# Stepwise changes to a nanobody against a ChrR-like cupin domain-containing protein

Target sequence, from the ChrR-like cupin domain-containing protein: MSGRDKPELEFHRPSGAWQAPEGAAPGVREQTLAADGSGAHRTALVRWEPGTDTSGSGVVRHDFWEEVYLIEGDMRDLTLGRTFSQGEYACRPPGMPHGPWISDHGVTMLVITYPAADGG

Starting nanobody sequence (numbered sequentially, not by an antibody scheme): QVQLVESGGGMVQPGGSLRLSCAASGFTFSSSFMSWVRRAPGKGPEWVSSIDDDRGLKLYADSVKGRFTISRDNAKNTLYLQMNSLKPEDTALYYCAKTNSSSPYGAVDWGQGTQVTVSS

Predicted complex (target, then binder):
Amino acid sequence: MSGRDKPELEFHRPSGAWQAPEGAAPGVREQTLAADGSGAHRTALVRWEPGTDTSGSGVVRHDFWEEVYLIEGDMRDLTLGRTFSQGEYACRPPGMPHGPWISDHGVTMLVITYPAADGG
Amino acid sequence: QVQLVESGGGMVQPGGSLRLSCAASGFTFSSSFMSWVRRAPGKGPEWVSSIDDDRGLKLYADSVKGRFTISRDNAKNTLYLQMNSLKPEDTALYYCAKTNSSSPYGAVDWGQGTQVTVSS
């Protein structure tokens, strides 16, 4: 109903099913926590099963903002040669290259995406 | 529709060279981040190299650094991979990949691949 804003939601236990997003590497699951009517402003839980490898996507660059907080587990960035783990945070403006990734043990993250600012 | 057609593969001895090409159509090639990804028999995809739209950023997997060079010709809508000092472990089907900039999960369009075989 409210197409312009995320819904008003008090503390609750998320009840949605984990779904495999179209186009994602095998082992990627997601659950939307809140989104506006278009889905452009979206907060989701994302879980990668152990062994998830996004090499097939190469280095990714997308045209929206993405913020990521690692809730549990770890993931290794193949371009940086570094592993990032629980408690770490990334803020990616539109156009920032990142990945590809391998998560040998799995990882769960909070992901927030929203459109680029006006004029963009 | 996005179309990607790889060519230039073949059989070569260790230490040899090959140059792969990828003819692109159906999208604005000059504004797209492009990748090479390879798949050895029975193995998952392995990221090889990526290049941004203005050729200012070129990224390589550690296994190919110093041996492979990615390039593009935006006037010809063509992506290239120059492969020197080839090793048997470079044997794989090589794919040109275009990442969907609207996908948070790195959905890609693929070509059919071109086979590279490095053996004595």

All structures and binding outcomes described here were predicted computationally rather than measured.

## Step 1: V to L at position 108

Changing V to L at position 108, in CDR3, gave a poorer predicted binder than the starting design. V108 had rested against target S57, and the longer leucine reached G56 as well. Binder Y105 gained a backbone hydrogen bond to target S57, but binder F33 and V37 lost their respective contacts with target P97 and G56, and binder D53 lost its salt bridge to target R61. The extra bulk may have shifted the nanobody, and valine was retained.

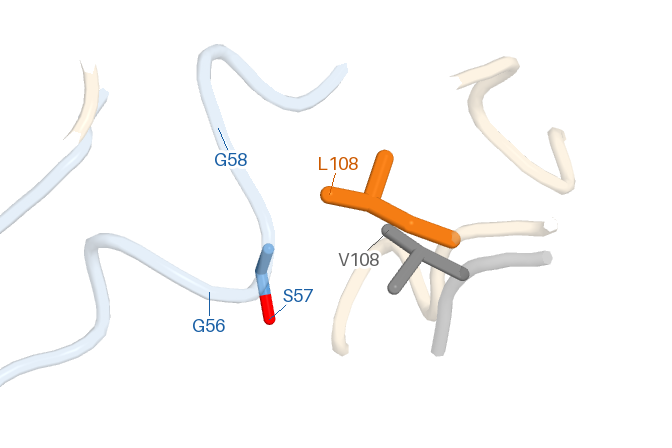
V to L at position 108 beside target G56, S57 and G58, with the old side chain gray, the new one orange and target residues blue. Only one of the repeated predictions is pictured each time, with dashes for its possible hydrogen bonds; only those that persist from model to model count as bonds in the text.

## Step 2: S to T at position 31

Predicted binding was essentially unchanged by S to T at position 31, in CDR1. Both side chains only grazed target R61, so the added methyl group probably had little to engage. Elsewhere, binder S102 gained a hydrogen bond to target D63, while binder Y105 lost contact with target V28. The change was not kept.

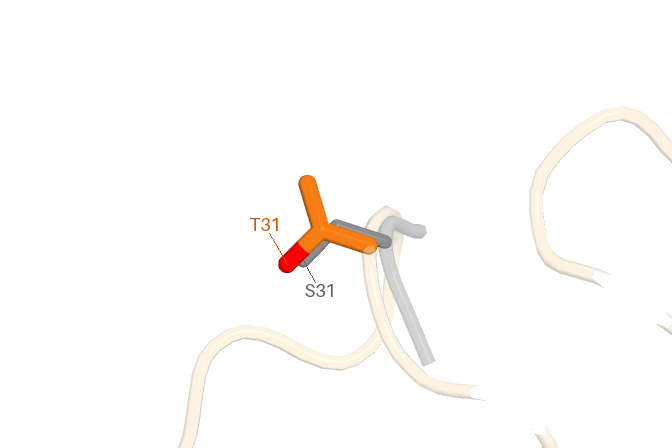
S to T at position 31, with no target residue near enough to be drawn.

## Step 3: S to K at position 101

The calculation neither favored nor disfavored S to K at position 101, in CDR3. Lysine preserved the backbone-to-backbone hydrogen bond with target D63 and added packing against that residue. It also brought a positive charge close to target R61, and binder V37 lost contact with target G56. These effects may have cancelled, and serine stayed.

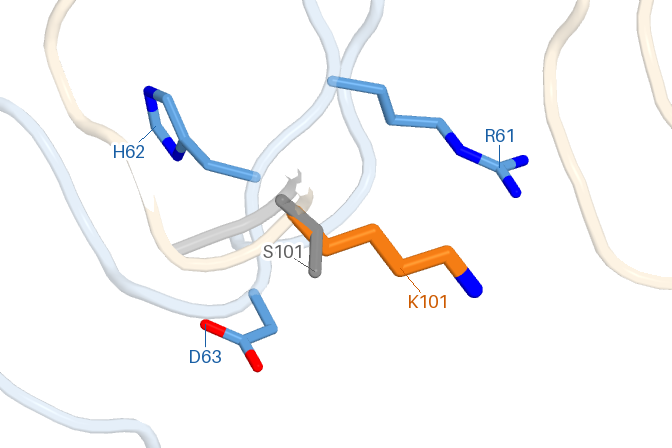
S to K at position 101, with target R61, H62 and D63.

## Step 4: V to F at position 108

The change of V to F at position 108 was expected to reduce affinity sharply and was discarded. Valine had packed against target S57, but the variant could not be placed reliably on the target, leaving no new contacts to interpret. Together with the leucine result, this suggested limited room for a large side chain.

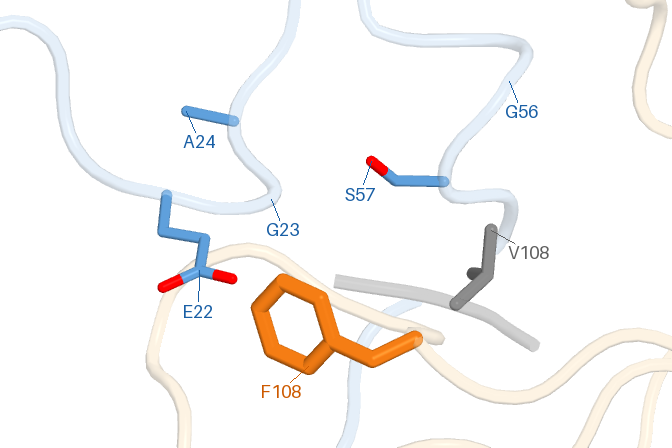
V to F at position 108, with target E22, G23, A24, G56 and S57.

## Step 5: S to D at position 50

With S to D at position 50, in CDR2, the nanobody greatly underperformed the starting design in silico. The small serine had lain against target V59, whereas the variant yielded no trustworthy binding geometry. Burying a carboxylate beside a hydrophobic side chain would be costly, although this explanation remained an inference. Serine was retained.

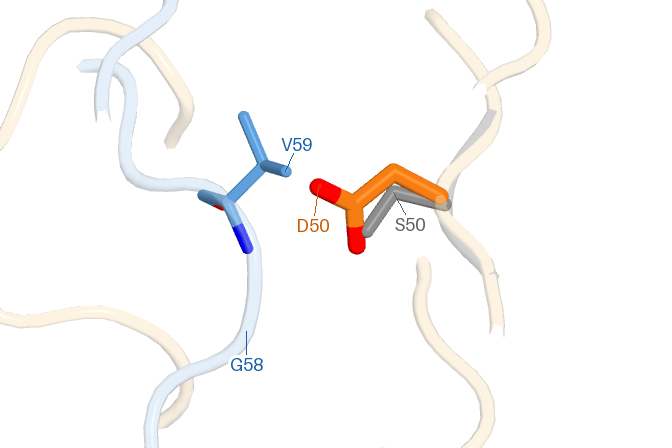
S to D at position 50 near target G58 and V59, with the variant laid onto the earlier design's pose.

## Step 6: S to P at position 101

Changing S to P at position 101 was predicted to boost binding, and the variant became the best design so far. Proline kept the backbone hydrogen bond with target D63 and also packed against it. Two binder neighbors gained hydrogen bonds, S102 to target D63 and S103, through the backbone, to target H62. Because lysine had also packed on D63 without benefit, proline may have helped by holding CDR3 in a suitable shape while adding no charge.

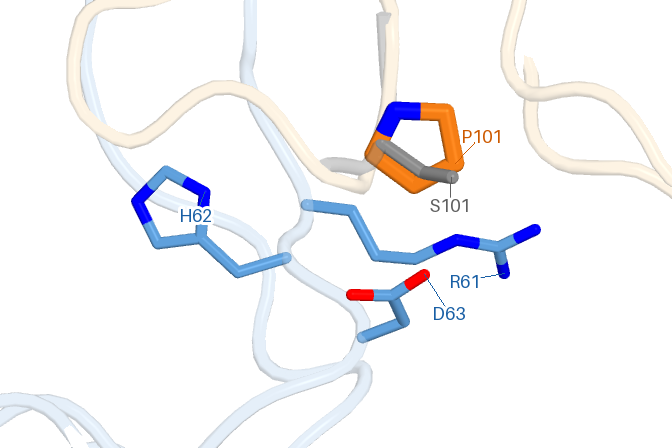
S to P at position 101, with target R61, H62 and D63.

## Step 7: P to T at position 101

The change of P to T at position 101 was disfavored by the calculation, so proline was carried forward. Threonine maintained the backbone pairing with target D63 but no longer packed against it. The hydrogen bond from binder S103 to target H62 disappeared, as did a contact between binder Y105 and target V46. This was consistent with the proline ring organizing the loop.

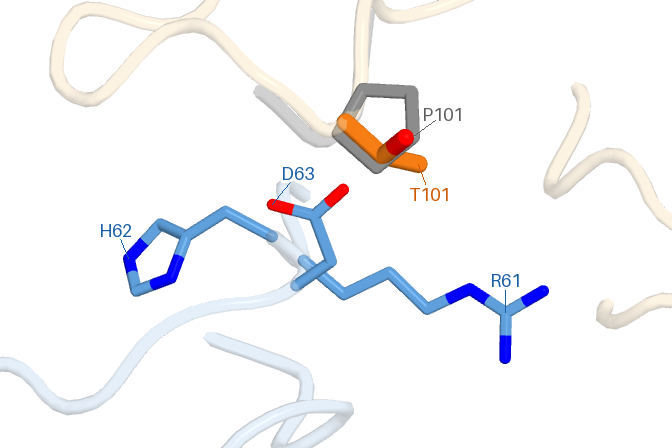
P to T at position 101, with target R61, H62 and D63.

## Step 8: T to N at position 99

A better predicted binder resulted from T to N at position 99, in CDR3. Threonine had packed against target S57, whereas asparagine formed a hydrogen bond to the backbone of target R61. The longer reach of the amide probably allowed this bond, which may have outweighed the loss of the one between binder S102 and target D63. N99 joined P101 in the best design so far.

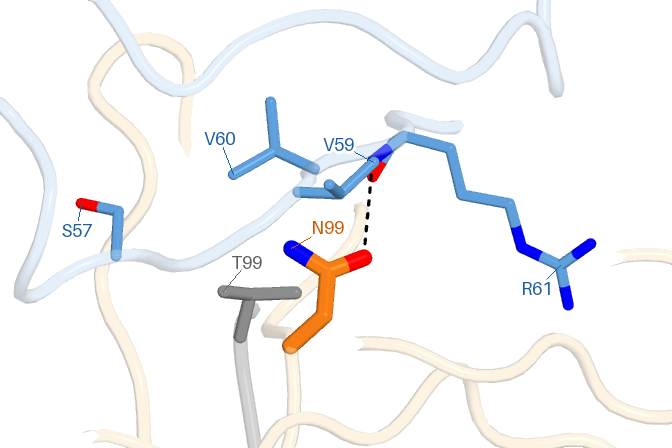
T to N at position 99, with target S57, V59, V60 and R61.

## Step 9: G to R at position 106

Changing G to R at position 106, in CDR3, was predicted to diminish binding. Glycine had made a backbone hydrogen bond to target S57, which arginine lost while merely brushing target G23. New contacts of binder N99 with target V60 and binder S102 with target D63 did not compensate. Glycine, which was retained, probably let the loop approach the target more closely.

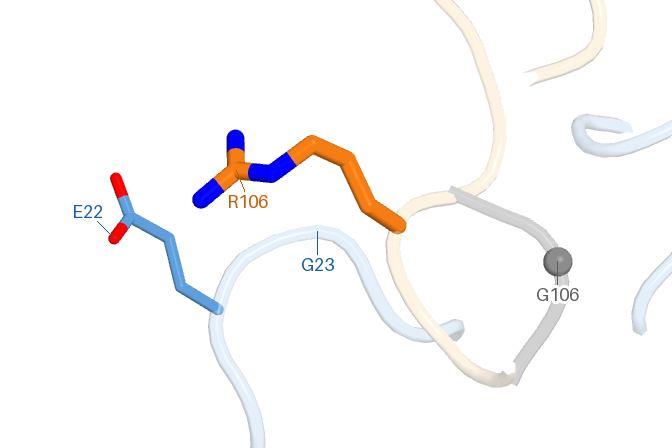
G to R at position 106 near target E22 and G23, with the old binder laid onto the new pose.

## Step 10: Y to H at position 105

The variant with Y to H at position 105, in CDR3, roughly matched the best design so far in silico and was not adopted. Tyrosine had packed against target P21, A24, V28 and E30, with hydrogen bonds to E30 and R42. Histidine exchanged target V28 for V46 and lost the R42 bond but kept the rest, so the smaller polar ring appeared to be an adequate substitute.

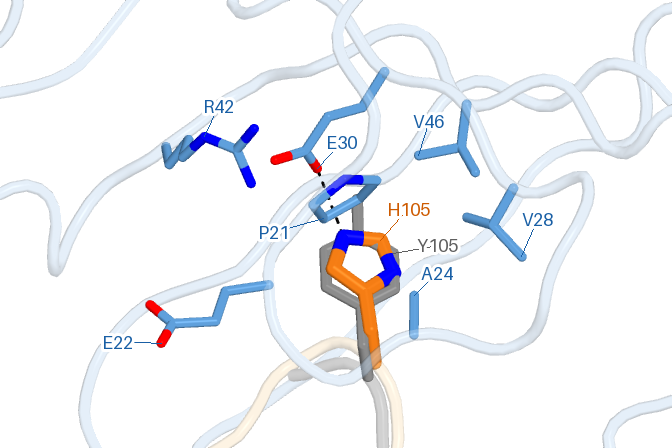
Y to H at position 105, with target residues including P21, A24, V28, E30, R42 and V46.

## Step 11: S to Q at position 50

The calculation strongly disfavored S to Q at position 50. Like serine, glutamine packed against target V59 and hydrogen-bonded to its backbone, and it added a bond to target R61. However, binder F33, V37 and W47 lost packing against target V59, G56 and S55, respectively. The longer side chain seemed to gain its bond by disturbing the surrounding interface, and the change was dropped.

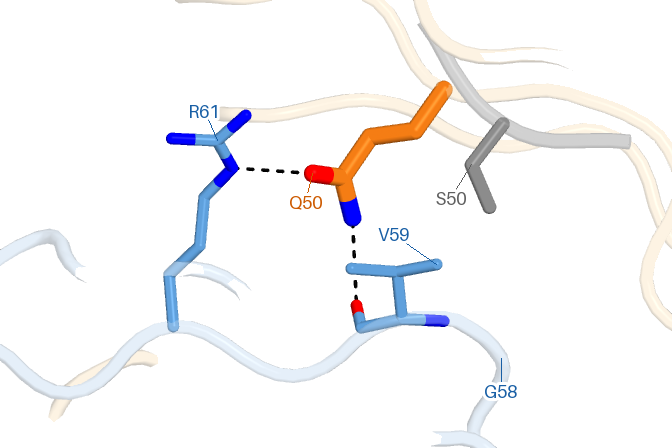
S to Q at position 50, with target G58, V59 and R61.

## Step 12: F to L at position 33

The change of F to L at position 33, in CDR1, was expected to enhance affinity. Leucine gave up phenylalanine's contact with target P97 but still packed against V59 and R61. The salt bridge from binder D53 to target R61 was replaced by bridges from binder D52 and D54, with D52 also packing against the arginine. Removing the ring may have let R61 settle among these acidic CDR2 residues. L33 was carried forward with N99 and P101.

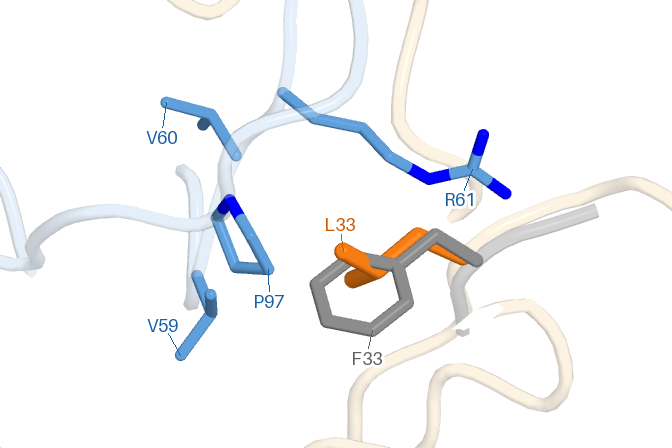
F to L at position 33, with target V59, V60, R61 and P97.

## Step 13: S to H at position 102

Expected affinity stayed about the same after S to H at position 102, in CDR3. Serine had made only glancing contact with target D63 and F64, while histidine packed against D63 and hydrogen-bonded to it. The contacts did not explain why this brought no advantage, and serine was kept.

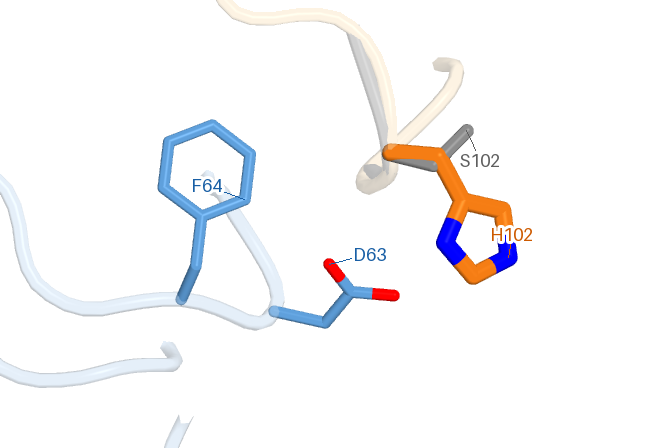
S to H at position 102, with target D63 and F64.

## Step 14: Y to N at position 105

Changing Y to N at position 105 produced neither a better nor a poorer predicted binder. Asparagine still touched target P21 and A24 but lost the packing on V28 and E30 and the hydrogen bond to E30. Tyrosine remained in the design, although its additional contacts apparently contributed little on balance.

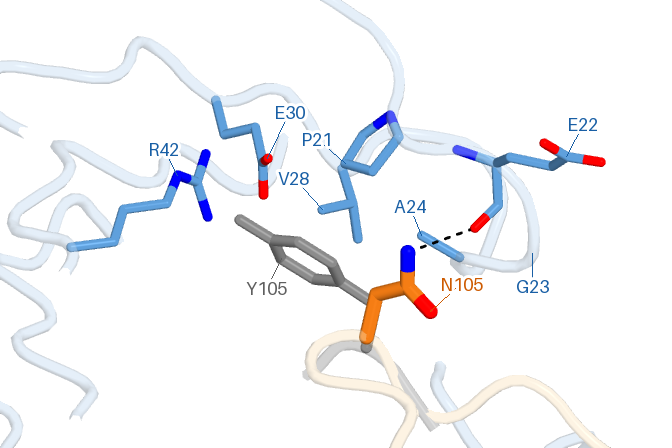
Y to N at position 105, with target residues including P21, A24, V28 and E30.

## Step 15: V to P at position 108

With V to P at position 108, the nanobody performed on a par with the best design so far in silico, and valine stayed. Both residues packed against target S57. Binder W47 gained a backbone hydrogen bond to target S55 and binder A107 met target G23, while binder P104 lost contact with target F64. Proline's compactness may explain why it was tolerated where leucine and phenylalanine were not.

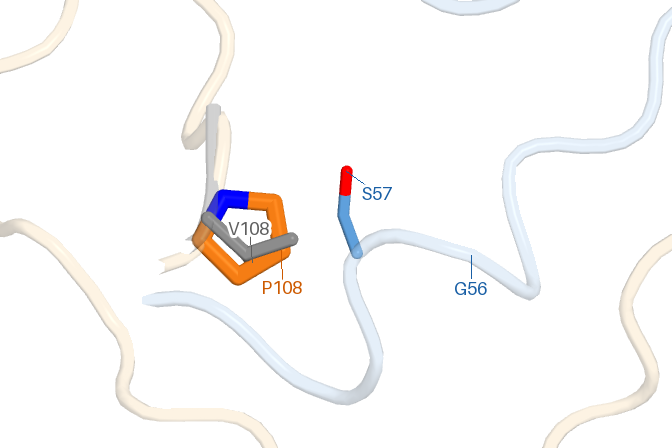
V to P at position 108, with target G56 and S57.

## Step 16: S to N at position 50

The change of S to N at position 50 was expected to reduce affinity and was not kept. Asparagine reproduced serine's packing on target V59 and its hydrogen bond to that backbone. Target R61, however, lost its packing with binder D52 and its backbone hydrogen bond with binder N99. As with aspartate and glutamine, a side chain larger than serine appeared to fit poorly.

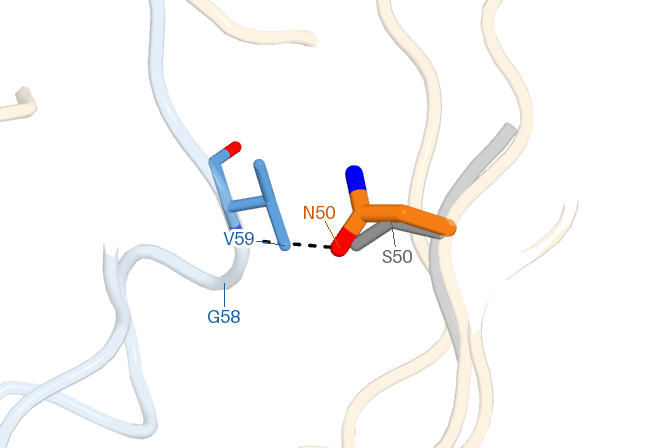
S to N at position 50, with target G58 and V59.

## The design with L33, N99 and P101

The best design overall combined F to L at position 33, T to N at position 99 and S to P at position 101. It was a far better predicted binder than the starting nanobody, and its interface was modelled with confidence.

Final sequence: QVQLVESGGGMVQPGGSLRLSCAASGFTFSSSLMSWVRRAPGKGPEWVSSIDDDRGLKLYADSVKGRFTISRDNAKNTLYLQMNSLKPEDTALYYCAKNNPSSPYGAVDWGQGTQVTVSS

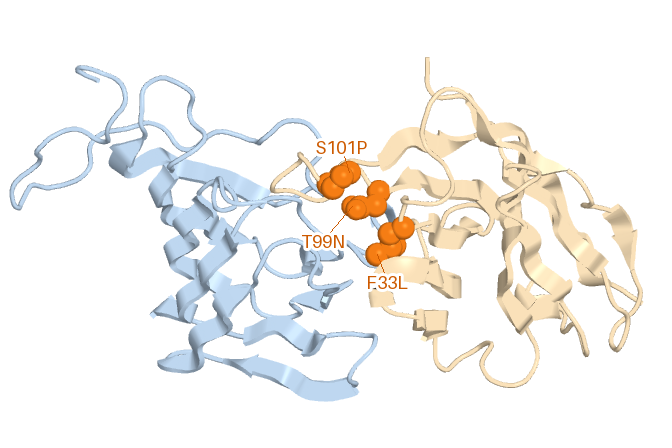
The whole final complex, with the target pale blue, the binder pale orange and the side chains that differ from the start as orange spheres.

## What the predictions favored

The modelled interface centered on the target stretch from S55 to F64. Binder framework residues V37, P45 and W110 lay against target G56, and binder W47 covered target V59 and its surroundings, although none of these was varied. Around target R61, the predictions favored leucine over phenylalanine at binder position 33, with binder D52 and D54 supplying negative charge. In CDR3, they favored an amide at position 99 that reached the target backbone, a rigid proline at 101 and glycine over arginine at 106. Binder positions 31, 102 and 105 tolerated the alternatives tried, despite the extensive contacts of Y105.

The predictions also favored a small serine at binder position 50 and a compact valine or proline at 108. Larger side chains at these two sites were the main changes to avoid, since even those that added a local contact lost others across the interface.